# Fitting an antibody to an IscA/HesB family protein

An exposed phenylalanine lies between two arginines along a strand of the target, an IscA/HesB family protein from Desulfatitalea. The binder is an antibody Fv. All structures and outcomes here come from computation, not from experiment.

Target: MLNVTDAAQERIARFFDDNEIKPIRVFMASRCGGSQMALALDSIHPDDATFEFAGIQYVVDKVFLELAQPIEIDFAGEGFKVTTALPSNGGCGGCGSSESCCS

Starting design: VH: EVQLVESGGGLVQPGGSLRLSCAASGFTFSTGFMHWVRQAPGKGLEWVASIDLSDGSTSYADSVKGRFTISADTSKNTAYLQMNSLRAEDTAVYYCARSLETGLTVPDNFVFAYWGQGTLVTVSS VL: DIQMTQSPSSLSASVGDRVTITCRASQSIYALLAWYQQKPGSAPSLLIYSASSLQSGVPSRFSGSRSGTDFTLTISSLQPEDFATYYCQQYVDFDRLTFGQGTKVEIK

Backbone model:
């Protein structure tokens, strides 16, 4: 199960007003020795599950989707928020007073 | 239009220190990422350090960790690279770079969309 | 570390030629690959991000593609200003950004 909120769909549509429309990949990225959900432009591959919202395709590796669902893509404030059923493994957000988590 | 101008390069002895500056203009210097990338003479590109302008968080290549410090002063639209305990292998042209600002994905922050002209650092006895 | 291997290391070509440069990642990086052009004596400039998205202002003769961990930069009709060194860069690992070793495109 993948959901994309209306706010996220609107922000993505604005991006594609000025750019070639491409599928959006949802994946797990590495940051500060931890993991976080991220979005990227990509193409559809045989191992992907595909979802469509307002004419835009979203792709997620099928094996990963089984572990991470439900996934939600939202847009709030100045950025996208991607939530998952996987346990939180919070990257840089938990760094100490220095606010430098990767150094 | 985005402009980045590096300064502070020069000749320094091994074990010495230098501070590089990157004066920025043509974009909002309160969000996004700034980076330092270096190129040894006749060699390829090597990422050195990154800073998130919004929260001050930083990251470093293993080759410079503990010796180099990236920082920024948003009131002066300037990023810095403090280089300590310099070694001969640190000899390079140092470029500052500004992240790609699509506003779409976090990975875009790690694409070097705009580059300065570079400043030469030579570490030699 | 994710190793990025470019081929060829150098090539010679004539104006008007179709030029293809490849970059292979040592592991999956999805489409998180950028291409840079560096002319002699100049800083690099961004050509392509997300494997195939053209940066603003980059001529349409440049294109990028992905097949698994193999990435290709193509110049459909080489122009005099395209003689340069080209670098690929992965950005899937935000903690360890790495470049390919470069491909020099020279006048034949």
């Amino acid at each position: 199960m993948l959901n994309v909120t209306d706010a996220a769909q609107e922000r993505i549509a604005r991006f594609f007003d000025d750019n070639e429309i491409k599928p959006i990949r949802v994946f797990m990225a590495s940051r500060c020795g931890g993991s976080q959900m991220a979005l990227a432009l990509d193409s559809i591959h045989p191992d992907d599950a595909t979802f469509e919202f307002a004419g835009i395709q979203y792709v997620v590796d099928k094996v990963f989707l089984e572990l991470a669902q439900p996934i939600e893509i939202d847009f709030a404030g100045e950025g996208f928020k991607v939530t998952t059923a996987l346990p939180s493994n919070g990257g840089c957000g938990g760094c100490g007073s220095s606010e430098s988590c990767c150094s | 239009e985005v402009q980045l101008v590096e300064s502070g390069g020069g000749l320094v002895q091994p074990g010495g220190s230098l501070r590089l500056s990157c004066a920025a203009s043509g974009f909002t210097f309160s969000t996004g990422f700034m980076h330092w990338v270096r190129q040894a003479p006749g060699k390829g590109l090597e990422w050195v350090a990154s800073i998130d302008l919004s929260d001050g968080s930083t990251s470093y290549a293993d080759s410079v960790k503990g010796r180099f410090t990236i920082s920024a002063d948003t009131s002066k639209n300037t990023a810095y690279l403090q280089m300590n305990s310099l070694r001969a292998e640190d000899t390079a042209v140092y470029y500052c770079a500004r992240s790609l600002e699509t506003g779409l994905t976090v990975p875009d922050n790690f694409v070097f969309a705009y580059w300065g002209q570079g400043t030469l650092v030579t570490v030699s006895s | 570390d994710i190793q990025m291997t470019q081929s060829p290391s150098s090539l010679s070509a004539s104006v008007g030629d179709r030029v293809t440069i490849t970059c292979r990642a040592s592991q999956s990086i999805y489409a998180l690959l950028a291409w840079y052009q560096q002319k002699p004596g100049s800083a690099p400039s961004l050509l392509i991000y997300s494997a195939s998205s053209l940066q603003s202002g980059v001529p349409s003769r440049f294109s990028g593609s992905r097949s698994g961990t193999d990435f290709t930069l193509t110049i459909s009709s080489l122009q005099p200003e395209d003689f340069a060194t080209y670098y690929c860069q992965q950005y899937v690992d935000f903690d360890r950004l790495t470049f390919g070793q470069g491909t020099k495109v020279e006048i034949k």

Numbering is sequential along each chain. Binder residues are marked VH or VL, and unmarked residues are the target's. Each candidate is built on and compared with the template, the best design so far.

## 1. VH T102V with VL Y30F, L32Y and Y49F

VH Thr102 contacts Arg11 and Phe15, VL Tyr30 lies against Arg25 and Phe27, VL Leu32 meets Phe27 and Ala40, and framework VL Tyr49 grazes the target. How do these swaps fare?

The candidate ranks far worse. No reliable pose emerges, so the cause stays open.

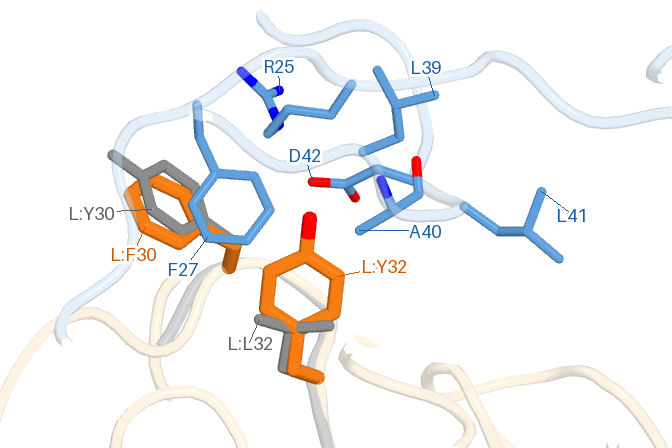
VL L32Y and Y30F overlaid on the template's pose near Arg25 and Phe27, with old side chains gray, new ones orange and target residues blue. Here and below, any dashes link polar atoms that lie close in one sampled model; the text follows the consensus of the predictions, so the two can differ.

## 2. VH G103E with VL Y30R

The VH Gly103 backbone hydrogen-bonds to Arg11, and VL Tyr30 covers Arg25 and Phe27. What does charging both positions do?

It is predicted to be very damaging, and the docking becomes uncertain. Arginine may repel Arg25, or CDR-H3 may need glycine's flexibility.

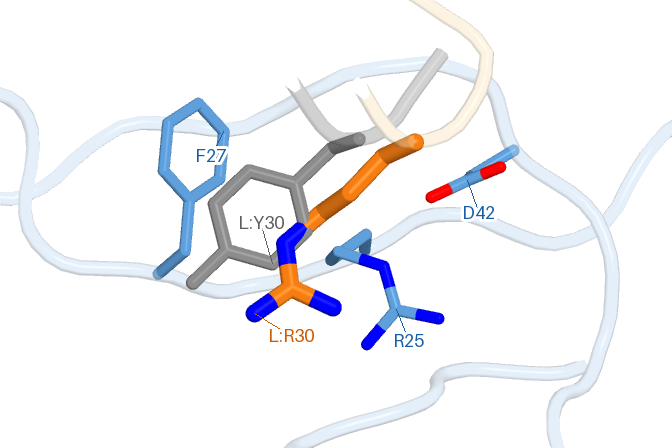
VL Y30R near Arg25, Phe27 and Asp42.

## 3. VL Y30Q and A31V

In CDR-L1, VL Tyr30 touches Arg25 and Phe27, while VL Ala31 touches Asp42. How do glutamine and valine compare?

They are inferior by the score. Without a dependable pose, lost aromatic packing is only a guess.

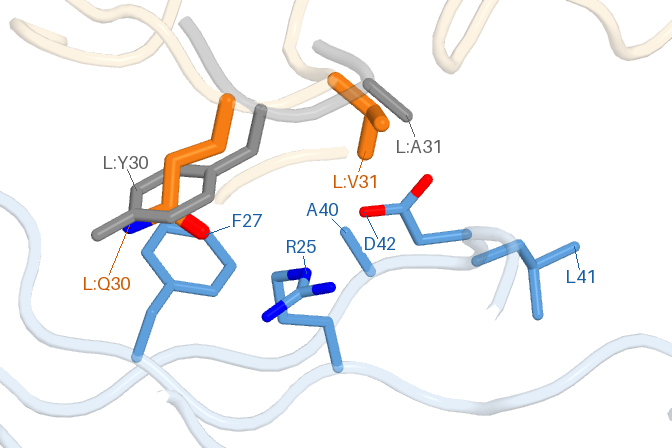
VL Y30Q and A31V near Arg25, Phe27 and Asp42.

## 4. VH P107I and F110Y

In CDR-H3, VH Pro107 rests on Phe27 and Ala38, and VH Phe110 brushes Arg31. What follows from swapping both?

The ranking is about the same, and the template stays. VH Tyr110 hydrogen-bonds to Arg31 while VH Ile107 loses Ala38, perhaps an even trade.

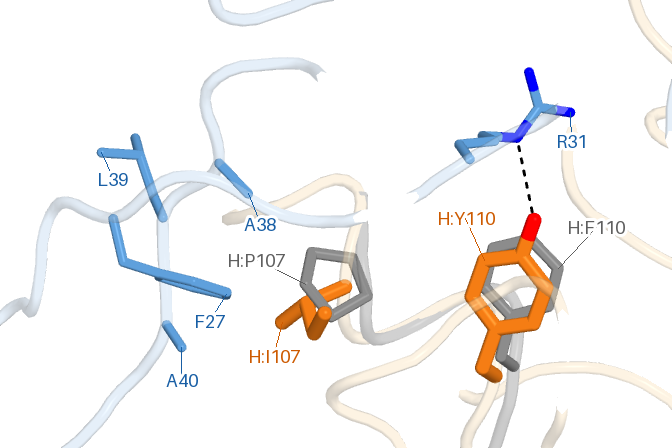
VH P107I and F110Y near Phe27, Arg31 and Ala38.

## 5. VH G56Y, S57T and T105Q with VL Y30N

VH Gly56 has no steady partner, VH Ser57 hydrogen-bonds to Arg31, VH Thr105 meets Leu39 and Ala40, and VL Tyr30 covers Arg25 and Phe27. Where does this combination rank?

It ranks worse. VH Gln105 gains hydrogen bonds to the Ala40 and Leu41 backbone, but VH Thr57 loses the Arg31 bond and VL Asn30 loses Phe27. The losses probably dominate.

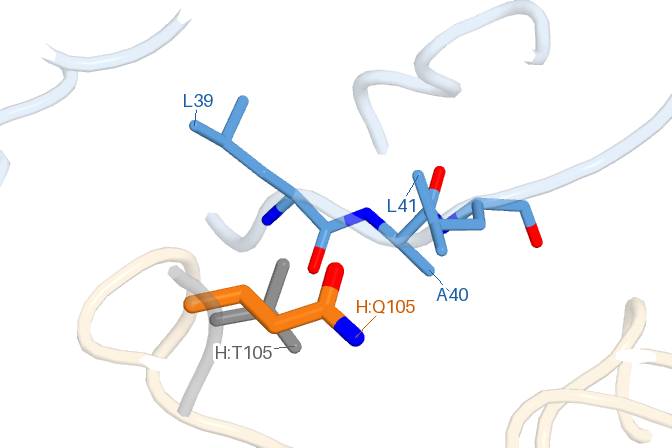
VH T105Q near Leu39, Ala40 and Leu41.

## 6. VH P107F and D108Y

VH Pro107 touches Phe27 and Ala38, while VH Asp108 lacks a lasting contact. What do aromatic rings do here?

They are predicted to be advantageous, and this candidate becomes the template. VH Phe107 nestles among Phe15, Ile24, Leu39, Ala40 and Leu41, while VH Tyr108 only grazes Leu41. Covering this hydrophobic patch plausibly helps, though neither swap is tested alone.

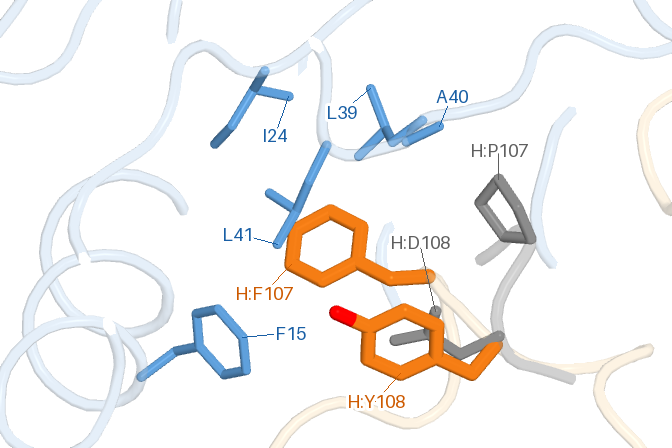
VH P107F and D108Y near Phe15, Ile24 and Leu41, with the old binder overlaid on the new pose.

## 7. VH T31S with VL S53D

VH Thr31 makes no steady contact, and VL Ser53 in CDR-L2 now only skims Lys22. Do these swaps matter?

They are predicted to be tolerated, but are not kept. VL Asp53 forms a salt bridge with Lys22, possibly offset by VH Gly103 losing its Arg11 bond.

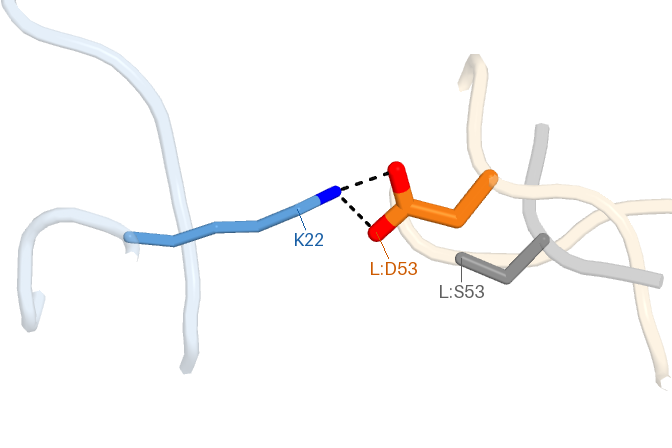
VL S53D beside Lys22.

## 8. VH L104V and V106R

VH Leu104 contacts Arg11, Phe15 and Phe80, and VH Val106 also meets Phe80. What if one shrinks and the other gains a charge?

The candidate is about level by the score, leaving the template unchanged. VH Val104 touches Arg11, Phe75 and Glu78, and VH Arg106 hardly engages. VH Thr105 takes over Phe15 and Phe80, which may compensate.

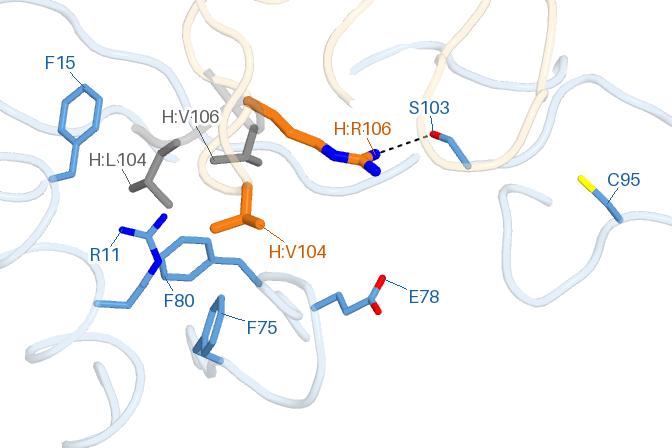
VH L104V and V106R near Arg11, Phe15 and Phe80.

## 9. VH D55H, T58E, L104S and F107I

In CDR-H2, VH Asp55 is unengaged and VH Thr58 hydrogen-bonds to the Cys101 backbone. VH Leu104 and VH Phe107 cover the patch around Phe15. How does this set perform?

It is inferior by the score. The pose moves and VH His55 reaches Cys102, but the Cys101 bond disappears, VH Ser104 merely brushes Arg11 and VH Ile107 misses Ile24. Reduced hydrophobic cover is a likely cause.

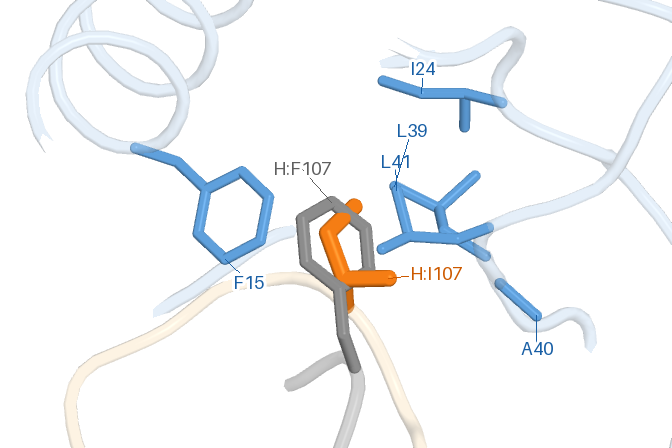
VH F107I near Phe15, Ile24 and Leu39.

## 10. VL L32P and V92Y

VL Leu32 touches Phe27 and Ala40, and VL Val92 in CDR-L3 also reaches Phe27. What do proline and tyrosine bring?

The pair is predicted to be damaging. VL Tyr92 keeps Phe27, but VL Pro32 loses it, and VL Asp95 drops a backbone bond with Ser30. Proline may be too short or rigid here.

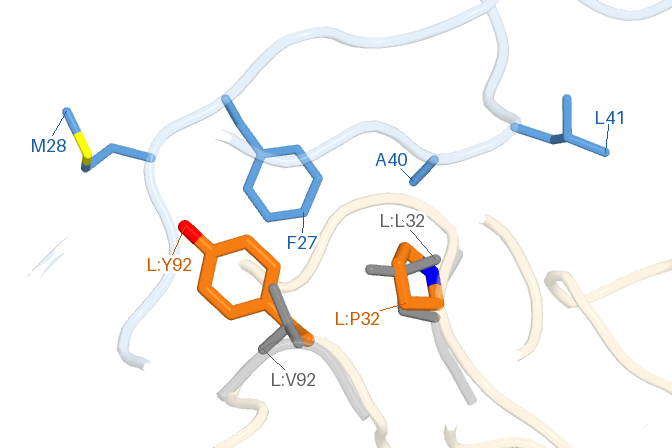
VL V92Y and L32P near Phe27 and Ala40.

## 11. VH Y108L with VL Y30D, S53D and D93E

VL Tyr30 lies on Arg25 and Phe27, whereas VH Tyr108, VL Ser53 and VL Asp93 just graze Leu41, Lys22 and Ser30, respectively. What comes of replacing them?

The result ranks far worse, with no trustworthy pose. Because VL S53D is tolerated in candidate 7, suspicion falls on the others, especially the lost VL Tyr30 ring.

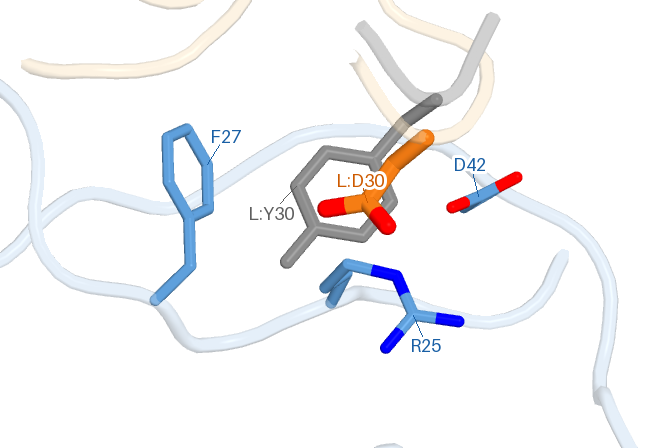
VL Y30D near Arg25, Phe27 and Asp42.

## 12. VH N109D with VL L32I, V92Y and F94G

VH Asn109 has no steady partner, and VL Leu32 and VL Val92 touch Phe27. VL Phe94 contacts Ala29, Arg31 and Ala38 and pairs backbones with Ser30. What is the net effect?

This candidate is superior by the score and becomes the template. VH Asp109 forms a salt bridge with Arg31, VL Ile32 and VL Tyr92 both hold Phe27, and VL Gly94 retains the Ser30 bond. The charge pair may contribute, but it is not isolated.

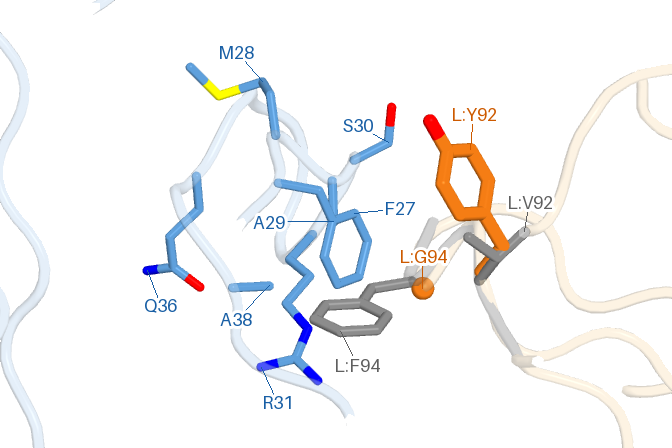
VL F94G and V92Y near Phe27, Ser30 and Arg31.

## 13. VL Y92S and D95Q

VL Tyr92 leans on Phe27, and VL Asp95 hydrogen-bonds to the Cys32 and Gly33 backbone. How do serine and glutamine fare?

They rank far worse. Those hydrogen bonds vanish, VL Ser92 scarcely reaches Phe27, and the Ser30 bond and VH Asp109 salt bridge also go. These contacts probably support one another.

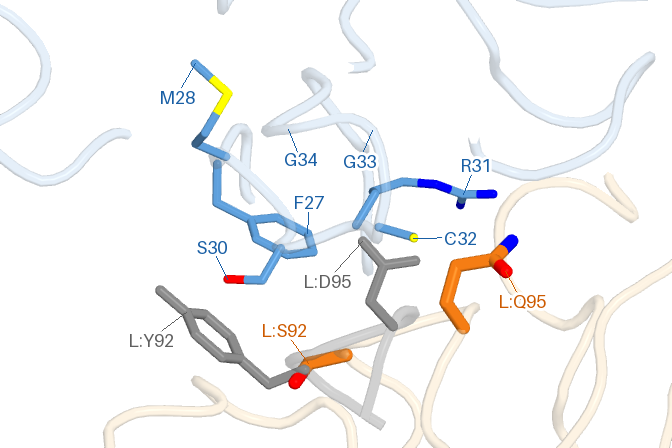
VL D95Q and Y92S near Phe27, Arg31, Cys32 and Gly33.

## 14. VH V106I with VL A31Y, S50A and Y92M

VH Val106 meets Phe80, VL Ala31 meets Asp42, VL Ser50 skims Lys22 and Leu41, and VL Tyr92 touches Phe27. Which way does the ranking move?

The candidate ranks worse. VL Tyr31 adds Lys22 and Leu41 contacts and VL Met92 keeps Phe27, but the binder shifts, VH Ile106 leaves Phe80 and VH Phe107 leaves Ile24. Added bulk may unseat CDR-H3.

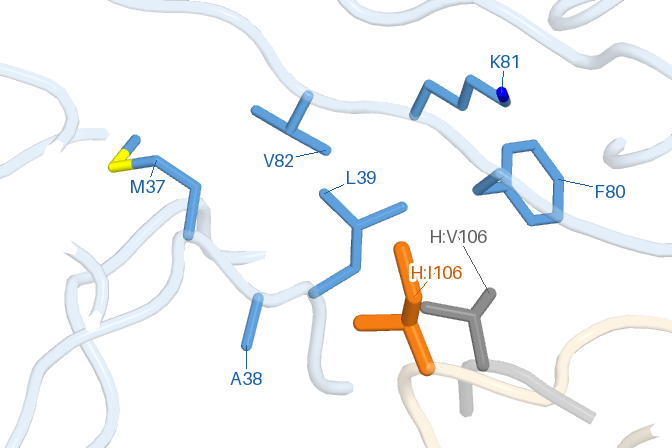
VH V106I near Leu39 and Phe80, with the old binder overlaid on the new pose.

## 15. VH S59R, G103E and F107H with VL A31L

VH Ser59 brushes Cys32, VH Gly103 bonds to Arg11, VH Phe107 fills the hydrophobic patch, and VL Ala31 touches Asp42. What happens when all change?

The swaps are predicted to be very damaging, and no credible pose exists to explain why. VH G103E also appears in candidate 2, making it a suspect.

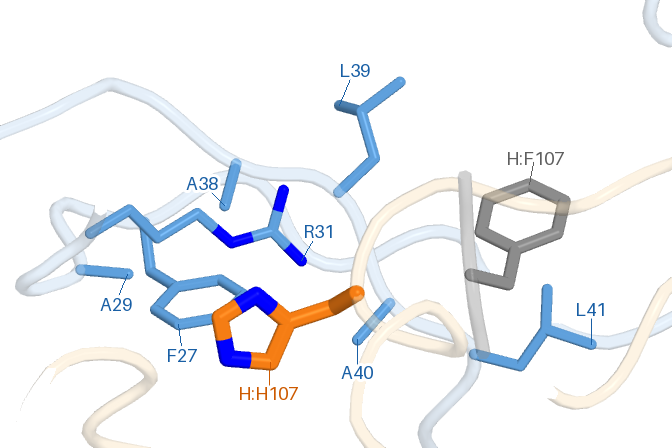
VH F107H overlaid on the template's pose near Phe27, Leu39 and Leu41.

## 16. VH T102S and F107Y

VH Thr102 now only grazes Phe15 and Asn19, while VH Phe107 contacts Phe15, Ile24 and Leu39 through Leu41. What do one methyl fewer and one hydroxyl more do?

The candidate ranks better and is kept. In a shifted pose, VH Tyr107 lies on Phe27, Ala29 and Ala38 and pairs backbones with Leu39. VH Asp52 gains a salt bridge with Arg31, and VH Phe33 packs against that arginine. The benefit may come from this wider rearrangement.

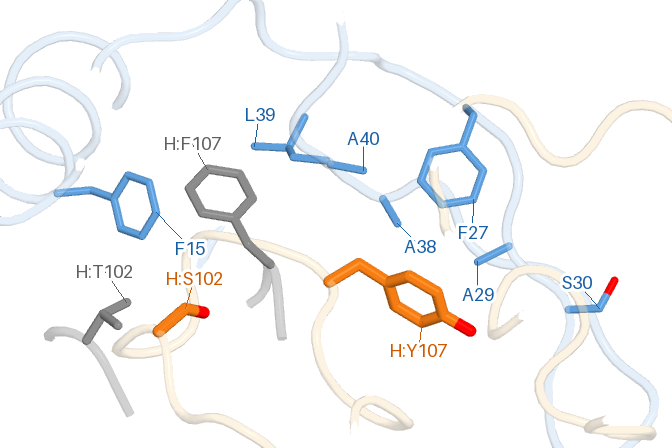
VH F107Y and T102S near Phe15, Phe27, Ala38 and Leu39.

## What this target wants

Candidate 16 is the best overall and ranks far better than the start, with a confidently predicted interface. It carries VH T102S, P107Y, D108Y and N109D, plus VL L32I, V92Y and F94G.

Final design: VH: EVQLVESGGGLVQPGGSLRLSCAASGFTFSTGFMHWVRQAPGKGLEWVASIDLSDGSTSYADSVKGRFTISADTSKNTAYLQMNSLRAEDTAVYYCARSLESGLTVYYDFVFAYWGQGTLVTVSS VL: DIQMTQSPSSLSASVGDRVTITCRASQSIYAILAWYQQKPGSAPSLLIYSASSLQSGVPSRFSGSRSGTDFTLTISSLQPEDFATYYCQQYYDGDRLTFGQGTKVEIK

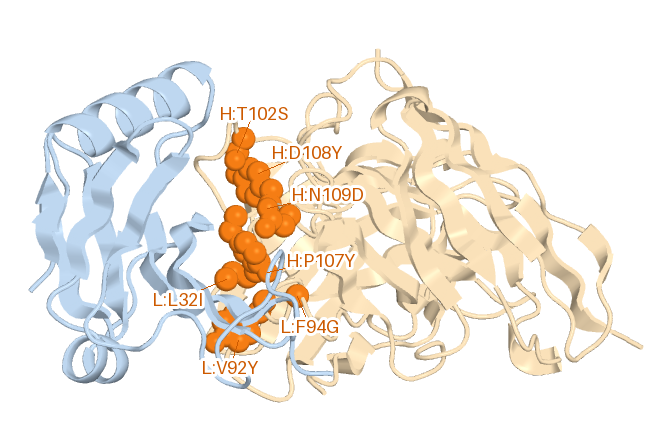
The final complex, with the target pale blue, the binder pale orange and side chains that differ from the start as orange spheres.

The predictions favor aromatic and hydrophobic cover around Phe27, from VH Tyr107 and VL Tyr30, Ile32 and Tyr92, with VH Thr105 and Val106 against Phe15. They also favor acids around Arg31: VH Asp52 and Asp109 for salt bridges, and VL Asp95 for the neighboring backbone. VH Gly103 and VL Gly94 supply backbone hydrogen bonds, and VL Arg66 pairs with Asp42.

The predictions disfavor replacing VL Tyr30, enlarging VL Ala31, and introducing VH G103E, VL L32P or the VL Y92S and D95Q pair. Every swap is tested alongside others, so each single-position preference remains an inference.